A binder for this site had to cover exposed hydrophobic side chains on strands and loops while accommodating the acidic and basic groups among them. The target was a DUF2283 domain-containing protein from Methanobacteriaceae.

Target sequence: MVQLIKRYEDDIDLLYLKVDKDYQIVRTIDAGDVILDFDKDNKLVAVELLQASKILNISSDILKEDFDVKVKVRSERSDVIADASFSFIIDGKDVARHVHAKTTVPDISISNQNLKLIEKT

Starting 80-residue minibinder: MTLAELFDEALENADPGQKKHIKLIGAKMIRNARENGKFKNEEAMKEFVEKFKEKLSELLSKGNFTPEDVIDIFVEVLKQ

Co-folded model of the target and the binder:
């Protein structure tokens, strides 16, 4: 499972999740609620939520803290499909949020890929 | 002039793959800032875009930059 690291900019409500290695983006796909960035081998290298508190219905204060994310991406025919599962701790309770995004991209083939956010607990 | 046209002008000499990425992210970041009330009016937004273009052109002259560099200058200019 590929490891992600987090950057959240609350002034613009931007959540940026990137792989924990050097990468070069060669393709960017706007899948609506998420933006997906791929390298030359069609490996996902970054995920960007550009209204994260609104998309997740989670306060920006919570997004500045540690949380877990699992990201899955694949293609089916001409559709790129992304699923992001978020786990937050709010007032001592587990709170889950899910983002499902799908968009048509001609002539793309993306194998099933699983990535997770590395947080220190 | 649209936000896309402003970015096309600023990024004319960037690598095609990075140009497409920066244009998409930059346009959405500006839209989010407007929706979050960061611009008093249309003139303030246009002034921000011109400052952001200038900083972006400086970044591009370096020849090697990351997507996070673009976010950094966006946030920097927004706070001015």
């Amino acid at each position: 499972m590929v490891q992600l690291i987090k950057r959240y900019e609350d002034d613009i409500d931007l959540l940026y999740l990137k792989v924990d290695k050097d990468y070069q983006i060669v393709r960017t796909i706007d899948a609506g609620d998420v933006i997906l960035d791929f390298d030359k081998d069609n490996k996902l290298v970054a995920v960007e939520l550009l209204q994260a508190s609104k998309i997740l219905n989670i306060s920006s204060d919570i997004l500045k803290e540690d949380f877990d994310v699992k990201v899955k991406v694949r293609s089916e025919r001409s559709d790129v499909i992304a699923d992001a599962s978020f786990s937050f701790i709010i007032d001592g309770k587990d709170v889950a949020r899910h983002v499902h995004a799908k968009t048509t991209v001609p002539d793309i083939s993306i194998s099933n890929q699983n990535l997770k956010l590395i947080e220190k607990t | 002039m649209t936000l896309a046209e402003l970015f096309d002008e600023a990024l004319e000499n960037a690598d095609p793959g990075q140009k497409k990425h920066i244009k998409l992210i930059g346009a959405k970041m500006i839209r989010n800032a407007r929706e979050n009330g960061k611009f008093k009016n249309e003139e303030a937004m246009k002034e921000f875009v011109e400052k952001f273009k200038e900083k972006l052109s400086e970044l591009l002259s370096k020849g090697n930059f990351t997507p996070e560099d673009v976010i950094d200058i966006f946030v920097e200019v927004l706070k001015q």

All structures and binding outcomes here were predicted, and none was measured. Each step made replacements in the parent, the best binder up to then, and was compared with it.

The first step was p.Ile25Tyr/p.Glu35Gln, in helix 2. Binder Ile25 had packed on target Ile35, while Glu35 grazed target Gln51 and Lys54. The mutant looked like a setback in the prediction. It could not be placed reliably, perhaps because tyrosine crowded a space fitted to an aliphatic group.

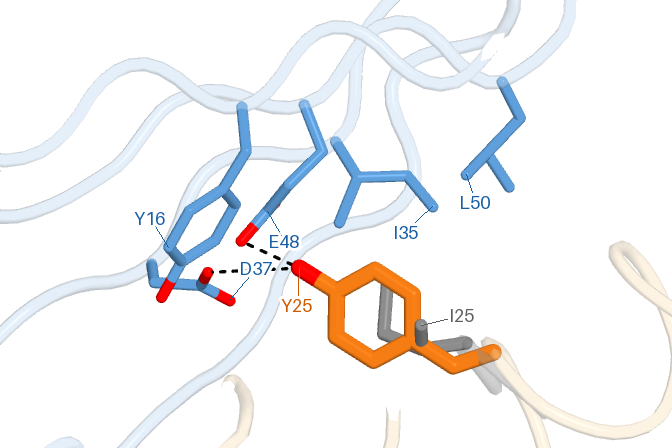
Replacement p.Ile25Tyr near target Ile35, Glu48 and Leu50, with the old side chain gray, the new one orange and target residues blue. Throughout, dashed lines are the polar contacts of just the one model drawn; the text follows the consensus of the predictions, so the two can differ.

In helix 4, p.Ile71Tyr/p.Leu78Lys replaced an isoleucine lying against target Arg7, Leu14 and Tyr16 and a leucine brushing target Asp11 and Ile12. The variant was predicted to bind worse than the parent. Its position was uncertain, and either added bulk or added charge could have been responsible.

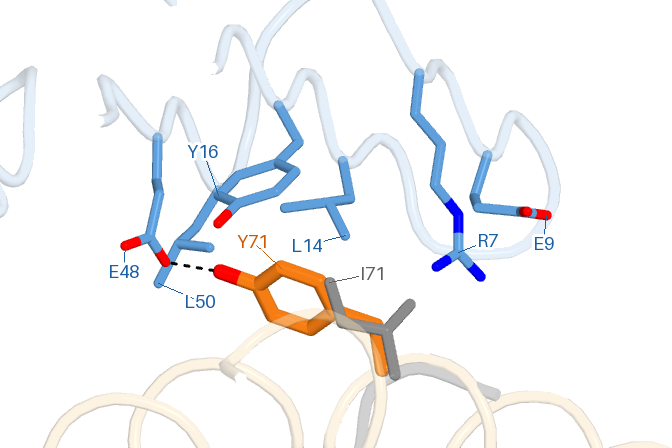
Replacement p.Ile71Tyr near target Arg7, Leu14 and Tyr16.

Next came p.Asn41Ser/p.Pro67Ile. Loop residue Asn41 had no lasting contact, and Pro67 in helix 4 rested on target Ile25. With these replacements, predicted affinity held, and the parent stayed. Ile67 only skimmed target Tyr16, Ile25 and Glu48. Binder Asn32 and Asn36 gained hydrogen bonds to the backbone of target Ile12 and Asp11, respectively, possibly offsetting looser packing.

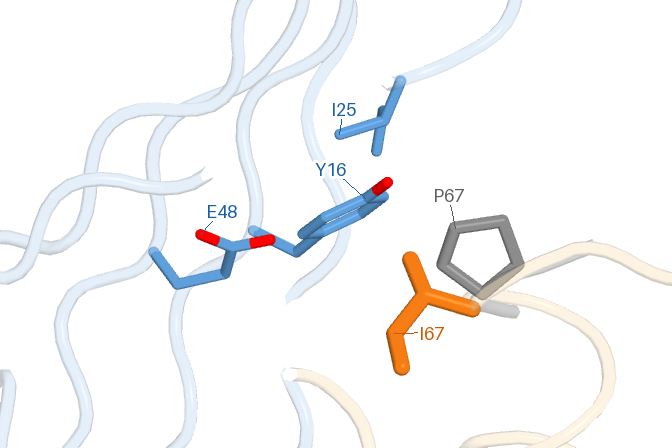
Replacement p.Pro67Ile near target Tyr16, Ile25 and Glu48.

The pair p.Phe74Ser/p.Lys79Gly removed helix 4 side chains that had packed on target Ile12 and formed a salt bridge with target Asp11. The binder was expected to bind less tightly. No dependable arrangement emerged, plausibly because neither small residue could reach that target loop.

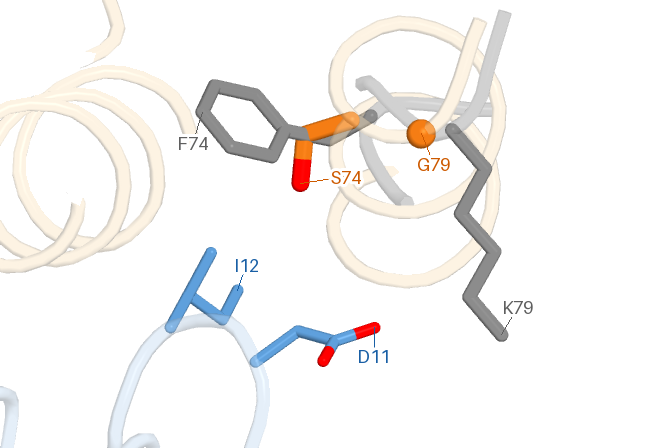
Replacements p.Phe74Ser/p.Lys79Gly, overlaid on the parent's pose, near target Asp11 and Ile12.

On its own, p.Ile25Val shortened the side chain touching target Ile35. The modelled hold on the target was essentially unchanged, and the parent was retained. Val25 lightly touched target Ile35, Glu48 and Leu50, while binder Pro67 gained packing on target Tyr23. A slightly smaller branched residue was apparently tolerated.

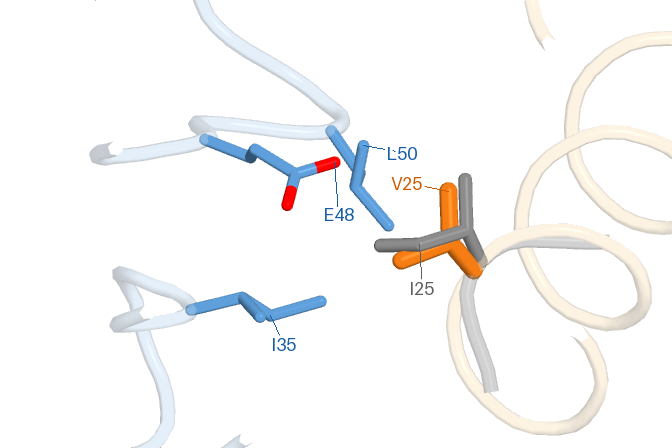
Replacement p.Ile25Val near target Ile35, Glu48 and Leu50.

The following step was p.Lys28Arg/p.Glu68Lys. In helix 2, Lys28 had paired with target Asp30 and lain across target Ile35 and Leu50. In helix 4, Glu68 had formed salt bridges with target Arg7 and Lys18. The computed interaction lost strength against the parent. Placement was unresolved, and repulsion between Lys68 and those basic residues was a likely contributor.

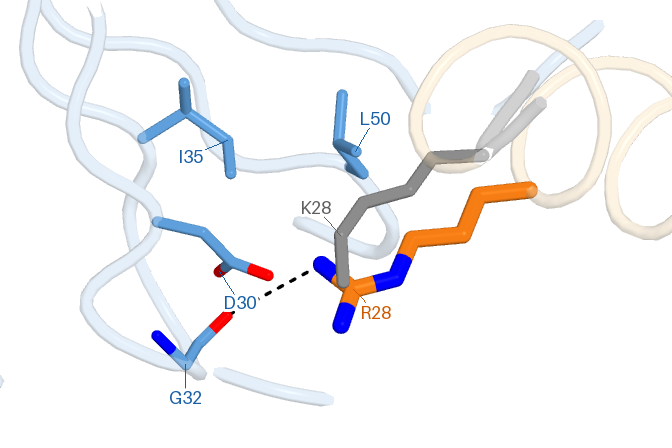
Replacement p.Lys28Arg near target Asp30, Ile35 and Leu50.

Within helix 2, p.Gln18Met/p.Met29Leu exchanged a glutamine with no steady partner and a methionine packed on target Ile12. The mutant looked like an improvement in the prediction and became the parent. Met18 made no persistent contact and Leu29 only grazed target Ile12 and Leu50, so the contacts did not explain the gain.

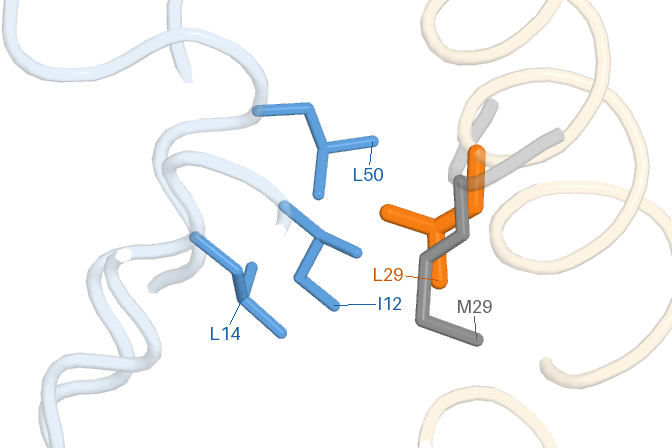
Replacement p.Met29Leu near target Ile12, Leu14 and Leu50.

Then p.Lys28Tyr/p.Phe74Glu altered the lysine paired with target Asp30 and the phenylalanine on target Ile12. The variant was predicted to be a far worse binder. It had no trustworthy bound structure. Tyrosine could not preserve the salt bridge, and glutamate probably suited the hydrophobic surroundings poorly.

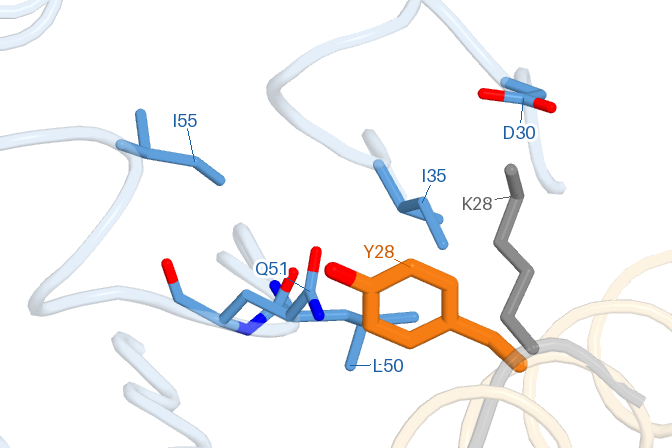
Replacement p.Lys28Tyr, overlaid on the parent's pose, near target Asp30, Ile35 and Leu50.

The replacements p.Leu24Ile/p.Leu29Lys involved helix 2 leucines, the first against target Asp30 and Ile35, the second close to target Ile12 and Leu50. Predicted affinity fell sharply. The binding geometry was unclear, though a charge among those aliphatic groups seemed a likely liability.

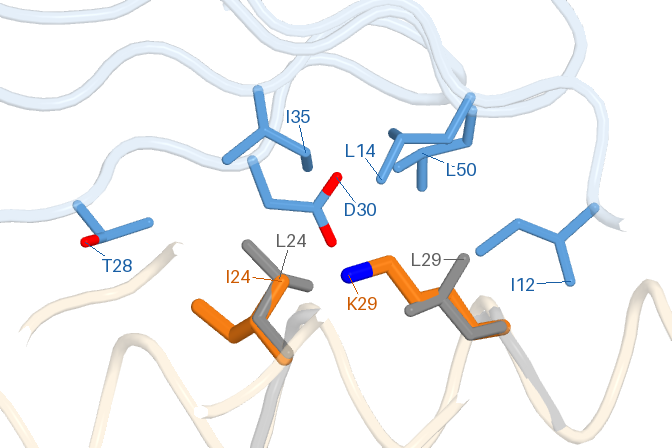
Replacements p.Leu24Ile/p.Leu29Lys near target Ile12, Asp30, Ile35 and Leu50.

In p.Ile25Leu/p.Glu68Asp, the outgoing isoleucine had touched target Ile35 and Glu48, and the glutamate had bridged target Arg7 and Lys18. The binder was expected to bind much less tightly. It could not be positioned with confidence. Both replacements were conservative, so altered branching or reach may have mattered.

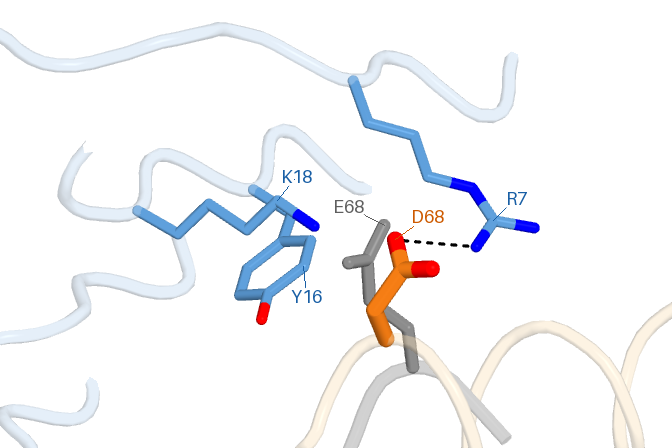
Replacement p.Glu68Asp near target Arg7, Tyr16 and Lys18.

Next was p.His21Asn/p.Pro67Val. His21 in helix 2 had packed on target Ile25 and Thr28 and hydrogen-bonded to target Asp37, while Pro67 touched target Tyr23 and Ile25. The modelled hold was weaker. Asn21 hydrogen-bonded to target Thr28, and Val67 kept only target Ile25. Losing the histidine's reach to target Asp37 may have contributed.

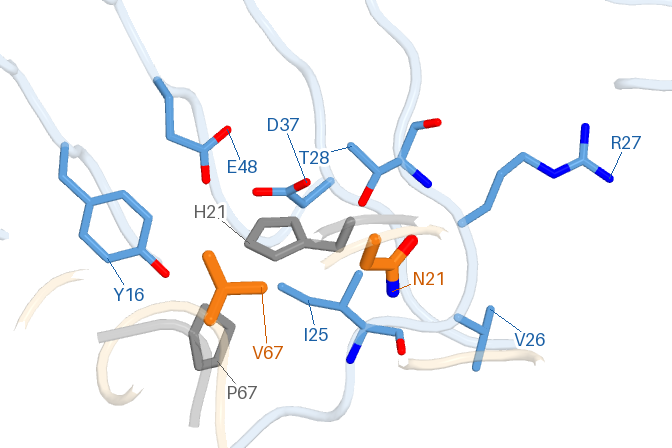
Replacements p.His21Asn/p.Pro67Val near target Ile25, Thr28 and Asp37.

The step p.Asn32Gln/p.Glu68Asp lengthened a helix 2 residue resting on target Gln51 and shortened the partner of target Arg7 and Lys18. The computed interaction lost strength. Gln32 hydrogen-bonded to the backbone of target Ile12 and Leu50, and Asp68 kept the salt bridges and added a backbone hydrogen bond to target Arg7. Binder Asn36, however, lost its bond to target Lys54, a possible cost.

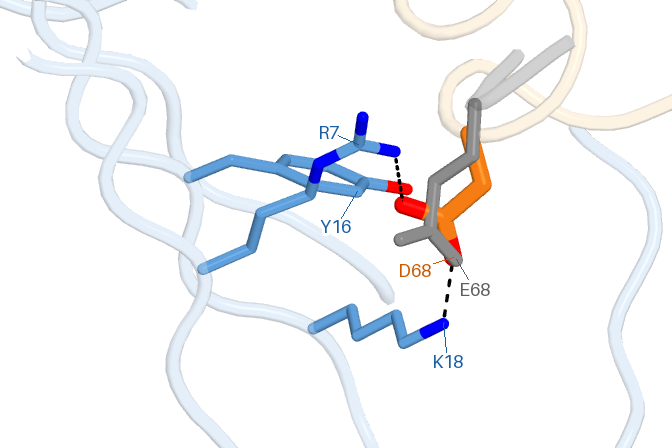
Replacement p.Glu68Asp beside target Arg7, Tyr16 and Lys18.

The single replacement p.Pro67Thr changed the residue lying on target Tyr23 and Ile25. The mutant looked like a large improvement in the prediction and became the parent. Thr67 packed on target Tyr16 instead. Since the isoleucine and valine variants had brought no gain, branching alone seemed insufficient, and the hydroxyl may have suited this partly polar spot.

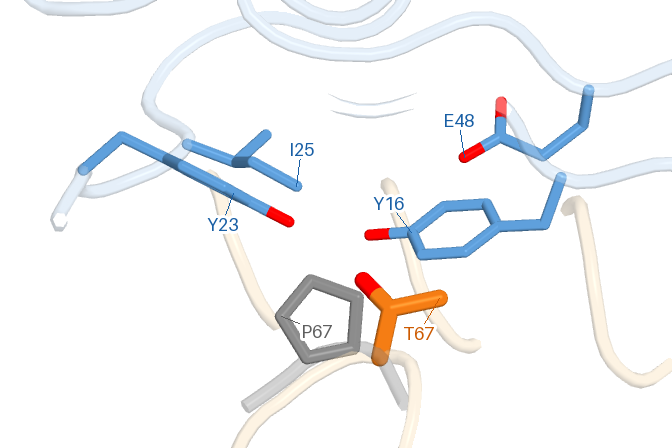
Replacement p.Pro67Thr near target Tyr16, Tyr23 and Ile25.

Then came p.Leu6Met/p.Glu68Asp. Leu6 in helix 1 had no steady target contact, and Glu68 bridged target Arg7 and Lys18 while touching target Tyr16. The variant was predicted to bind better and was carried forward. Met6 stayed off the interface. Asp68 kept these contacts and added the backbone hydrogen bond to target Arg7. Its earlier losses might have reflected the accompanying replacements or the absence of Thr67, but it was never tested alone.

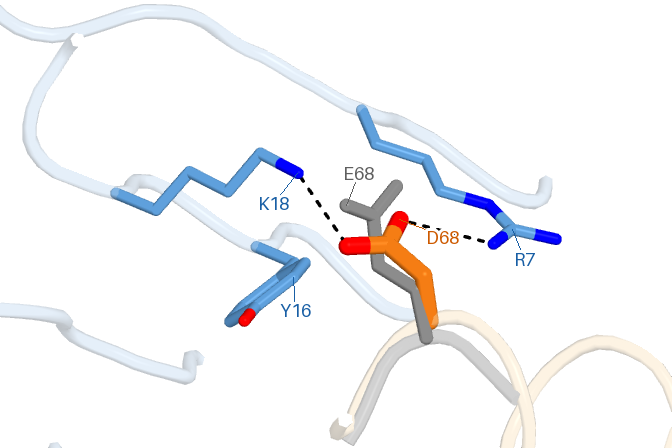
Replacement p.Glu68Asp among target Arg7, Tyr16 and Lys18.

In helix 2, p.Lys20Asp/p.Leu29Ile changed a lysine without a regular partner and the leucine skimming target Ile12 and Leu50. Predicted affinity rose, giving a new parent. Ile29 packed on both, although binder Ile25 left target Glu48 and binder Phe74 left target Ile12. A closer hydrophobic fit was plausible, but Asp20, despite making no contact, could have contributed.

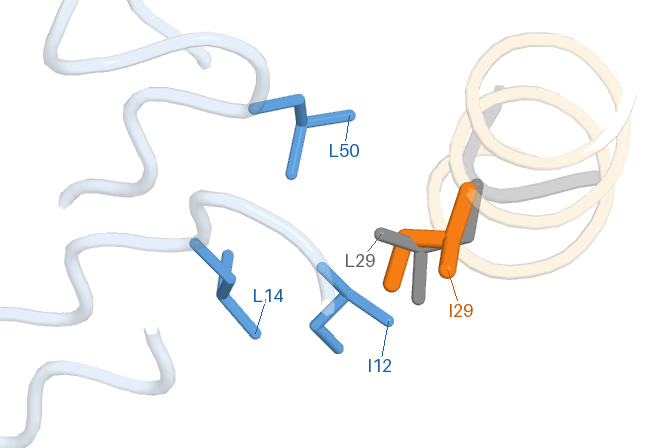
Replacement p.Leu29Ile near target Ile12, Leu14 and Leu50.

The pair p.Lys28Arg/p.Ile29Gly altered the partner of target Asp30 and the isoleucine against target Ile12 and Leu50. The binder was expected to bind less tightly. Arg28 kept the salt bridge and added a hydrogen bond to the backbone of target Gly32, but Gly29 lost its target contacts. Glycine probably left a gap and may have loosened the helix.

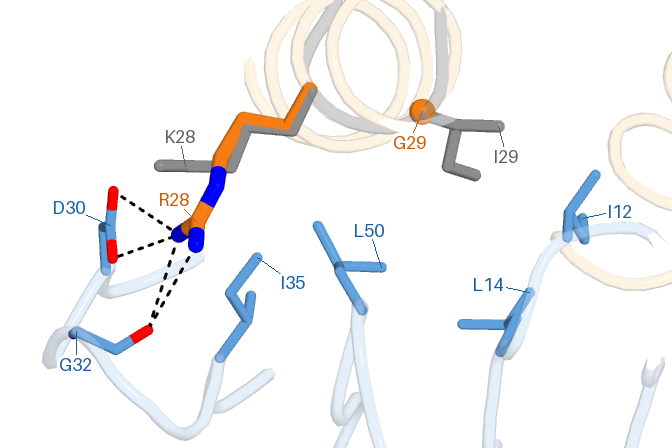
Replacements p.Lys28Arg/p.Ile29Gly near target Ile12, Asp30, Gly32 and Leu50.

Neither residue changed by p.Ala33Leu/p.Leu60Val, in helices 2 and 3, had touched the target consistently. The modelled hold was stronger, and the variant became the parent. Leu33 reached target Ile12, while Val60 made no contact. Binder Ile25 also gained target Leu50, and binder Leu78 gained target Asp11. Greater hydrophobic coverage was a likely reason, though the replacements were not separated.

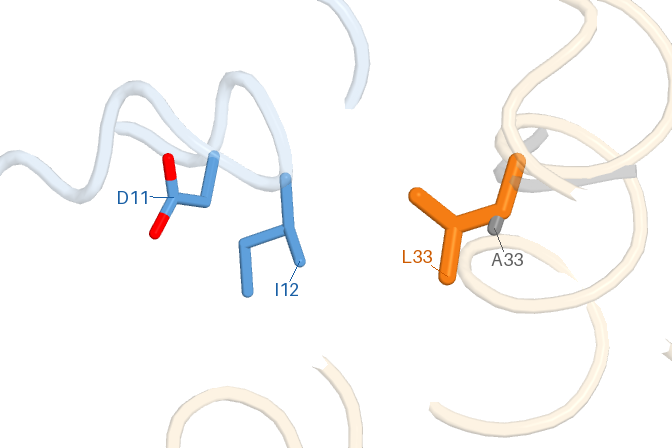
Replacement p.Ala33Leu near target Asp11 and Ile12.

Next, p.Met18Leu/p.Asp68Ser replaced a methionine that by then packed on target Ile25 and the aspartate bridging target Arg7 and Lys18. The computed interaction kept roughly its strength, and the parent stayed. Leu18 made only slight contact, and Ser68 retained just the backbone bond to target Arg7. New contacts from binder Asp15 to target Gln24 and binder Phe74 to target Ile12 may have compensated.

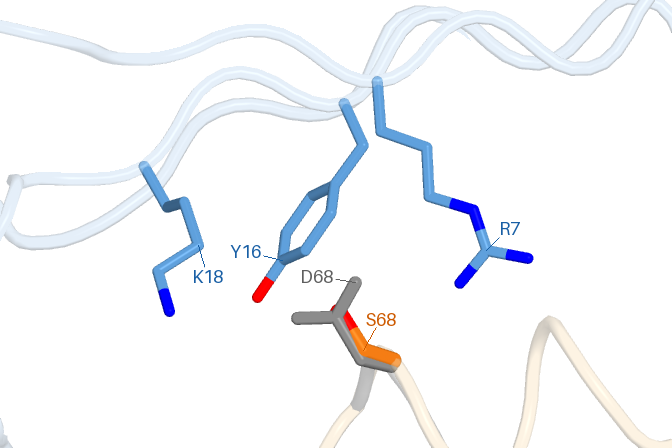
Replacement p.Asp68Ser near target Arg7, Tyr16 and Lys18.

In helix 4, p.Asp72Asn neutralized another salt-bridge partner of target Arg7. The mutant looked like a wash in the prediction and was not adopted. Asn72 hydrogen-bonded to the same arginine, suggesting that a neutral polar group sufficed.

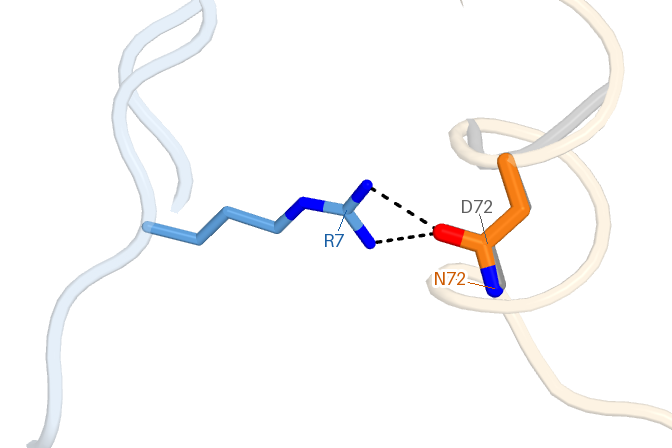
Replacement p.Asp72Asn beside target Arg7.

The best design overall carried p.Leu6Met/p.Gln18Met/p.Lys20Asp/p.Met29Ile/p.Ala33Leu/p.Leu60Val/p.Pro67Thr/p.Glu68Asp. It was predicted to bind far better than the start, with a confidently modelled interface.

Final sequence: MTLAEMFDEALENADPGMKDHIKLIGAKIIRNLRENGKFKNEEAMKEFVEKFKEKLSELVSKGNFTTDDVIDIFVEVLKQ

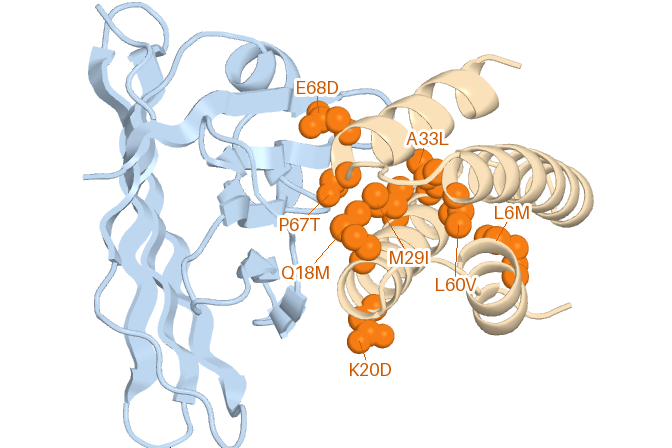
The final complex, with the target pale blue, the binder pale orange and side chains differing from the start as orange spheres.

The predictions favored an interface carried by helices 2 and 4. On helix 2, they favored aliphatic side chains, with Leu24 and isoleucine or valine at 25 against target Ile35, Ile29 against target Ile12 and Leu50, and Leu33 on target Ile12. Around these, His21 bonded to target Thr28 and Asp37, Lys28 paired with target Asp30, and Asn32 bonded to the backbone of target Leu50.

On helix 4, the clearest preference was the small, polar Thr67 against target Tyr16, with Ile71 covering target Arg7, Leu14 and Tyr16. Acids at 68 and 72 complemented the basic target patch of Arg7 and Lys18, although each could be neutral in a variant without predicted loss.

The predictions disfavored variants with tyrosine at binder positions 25, 28 or 71, leucine at 25, lysine or glycine at 29, lysine at 68, or serine or glutamate at 74. Each came with a second replacement, so these cautions applied most firmly to the combinations tried.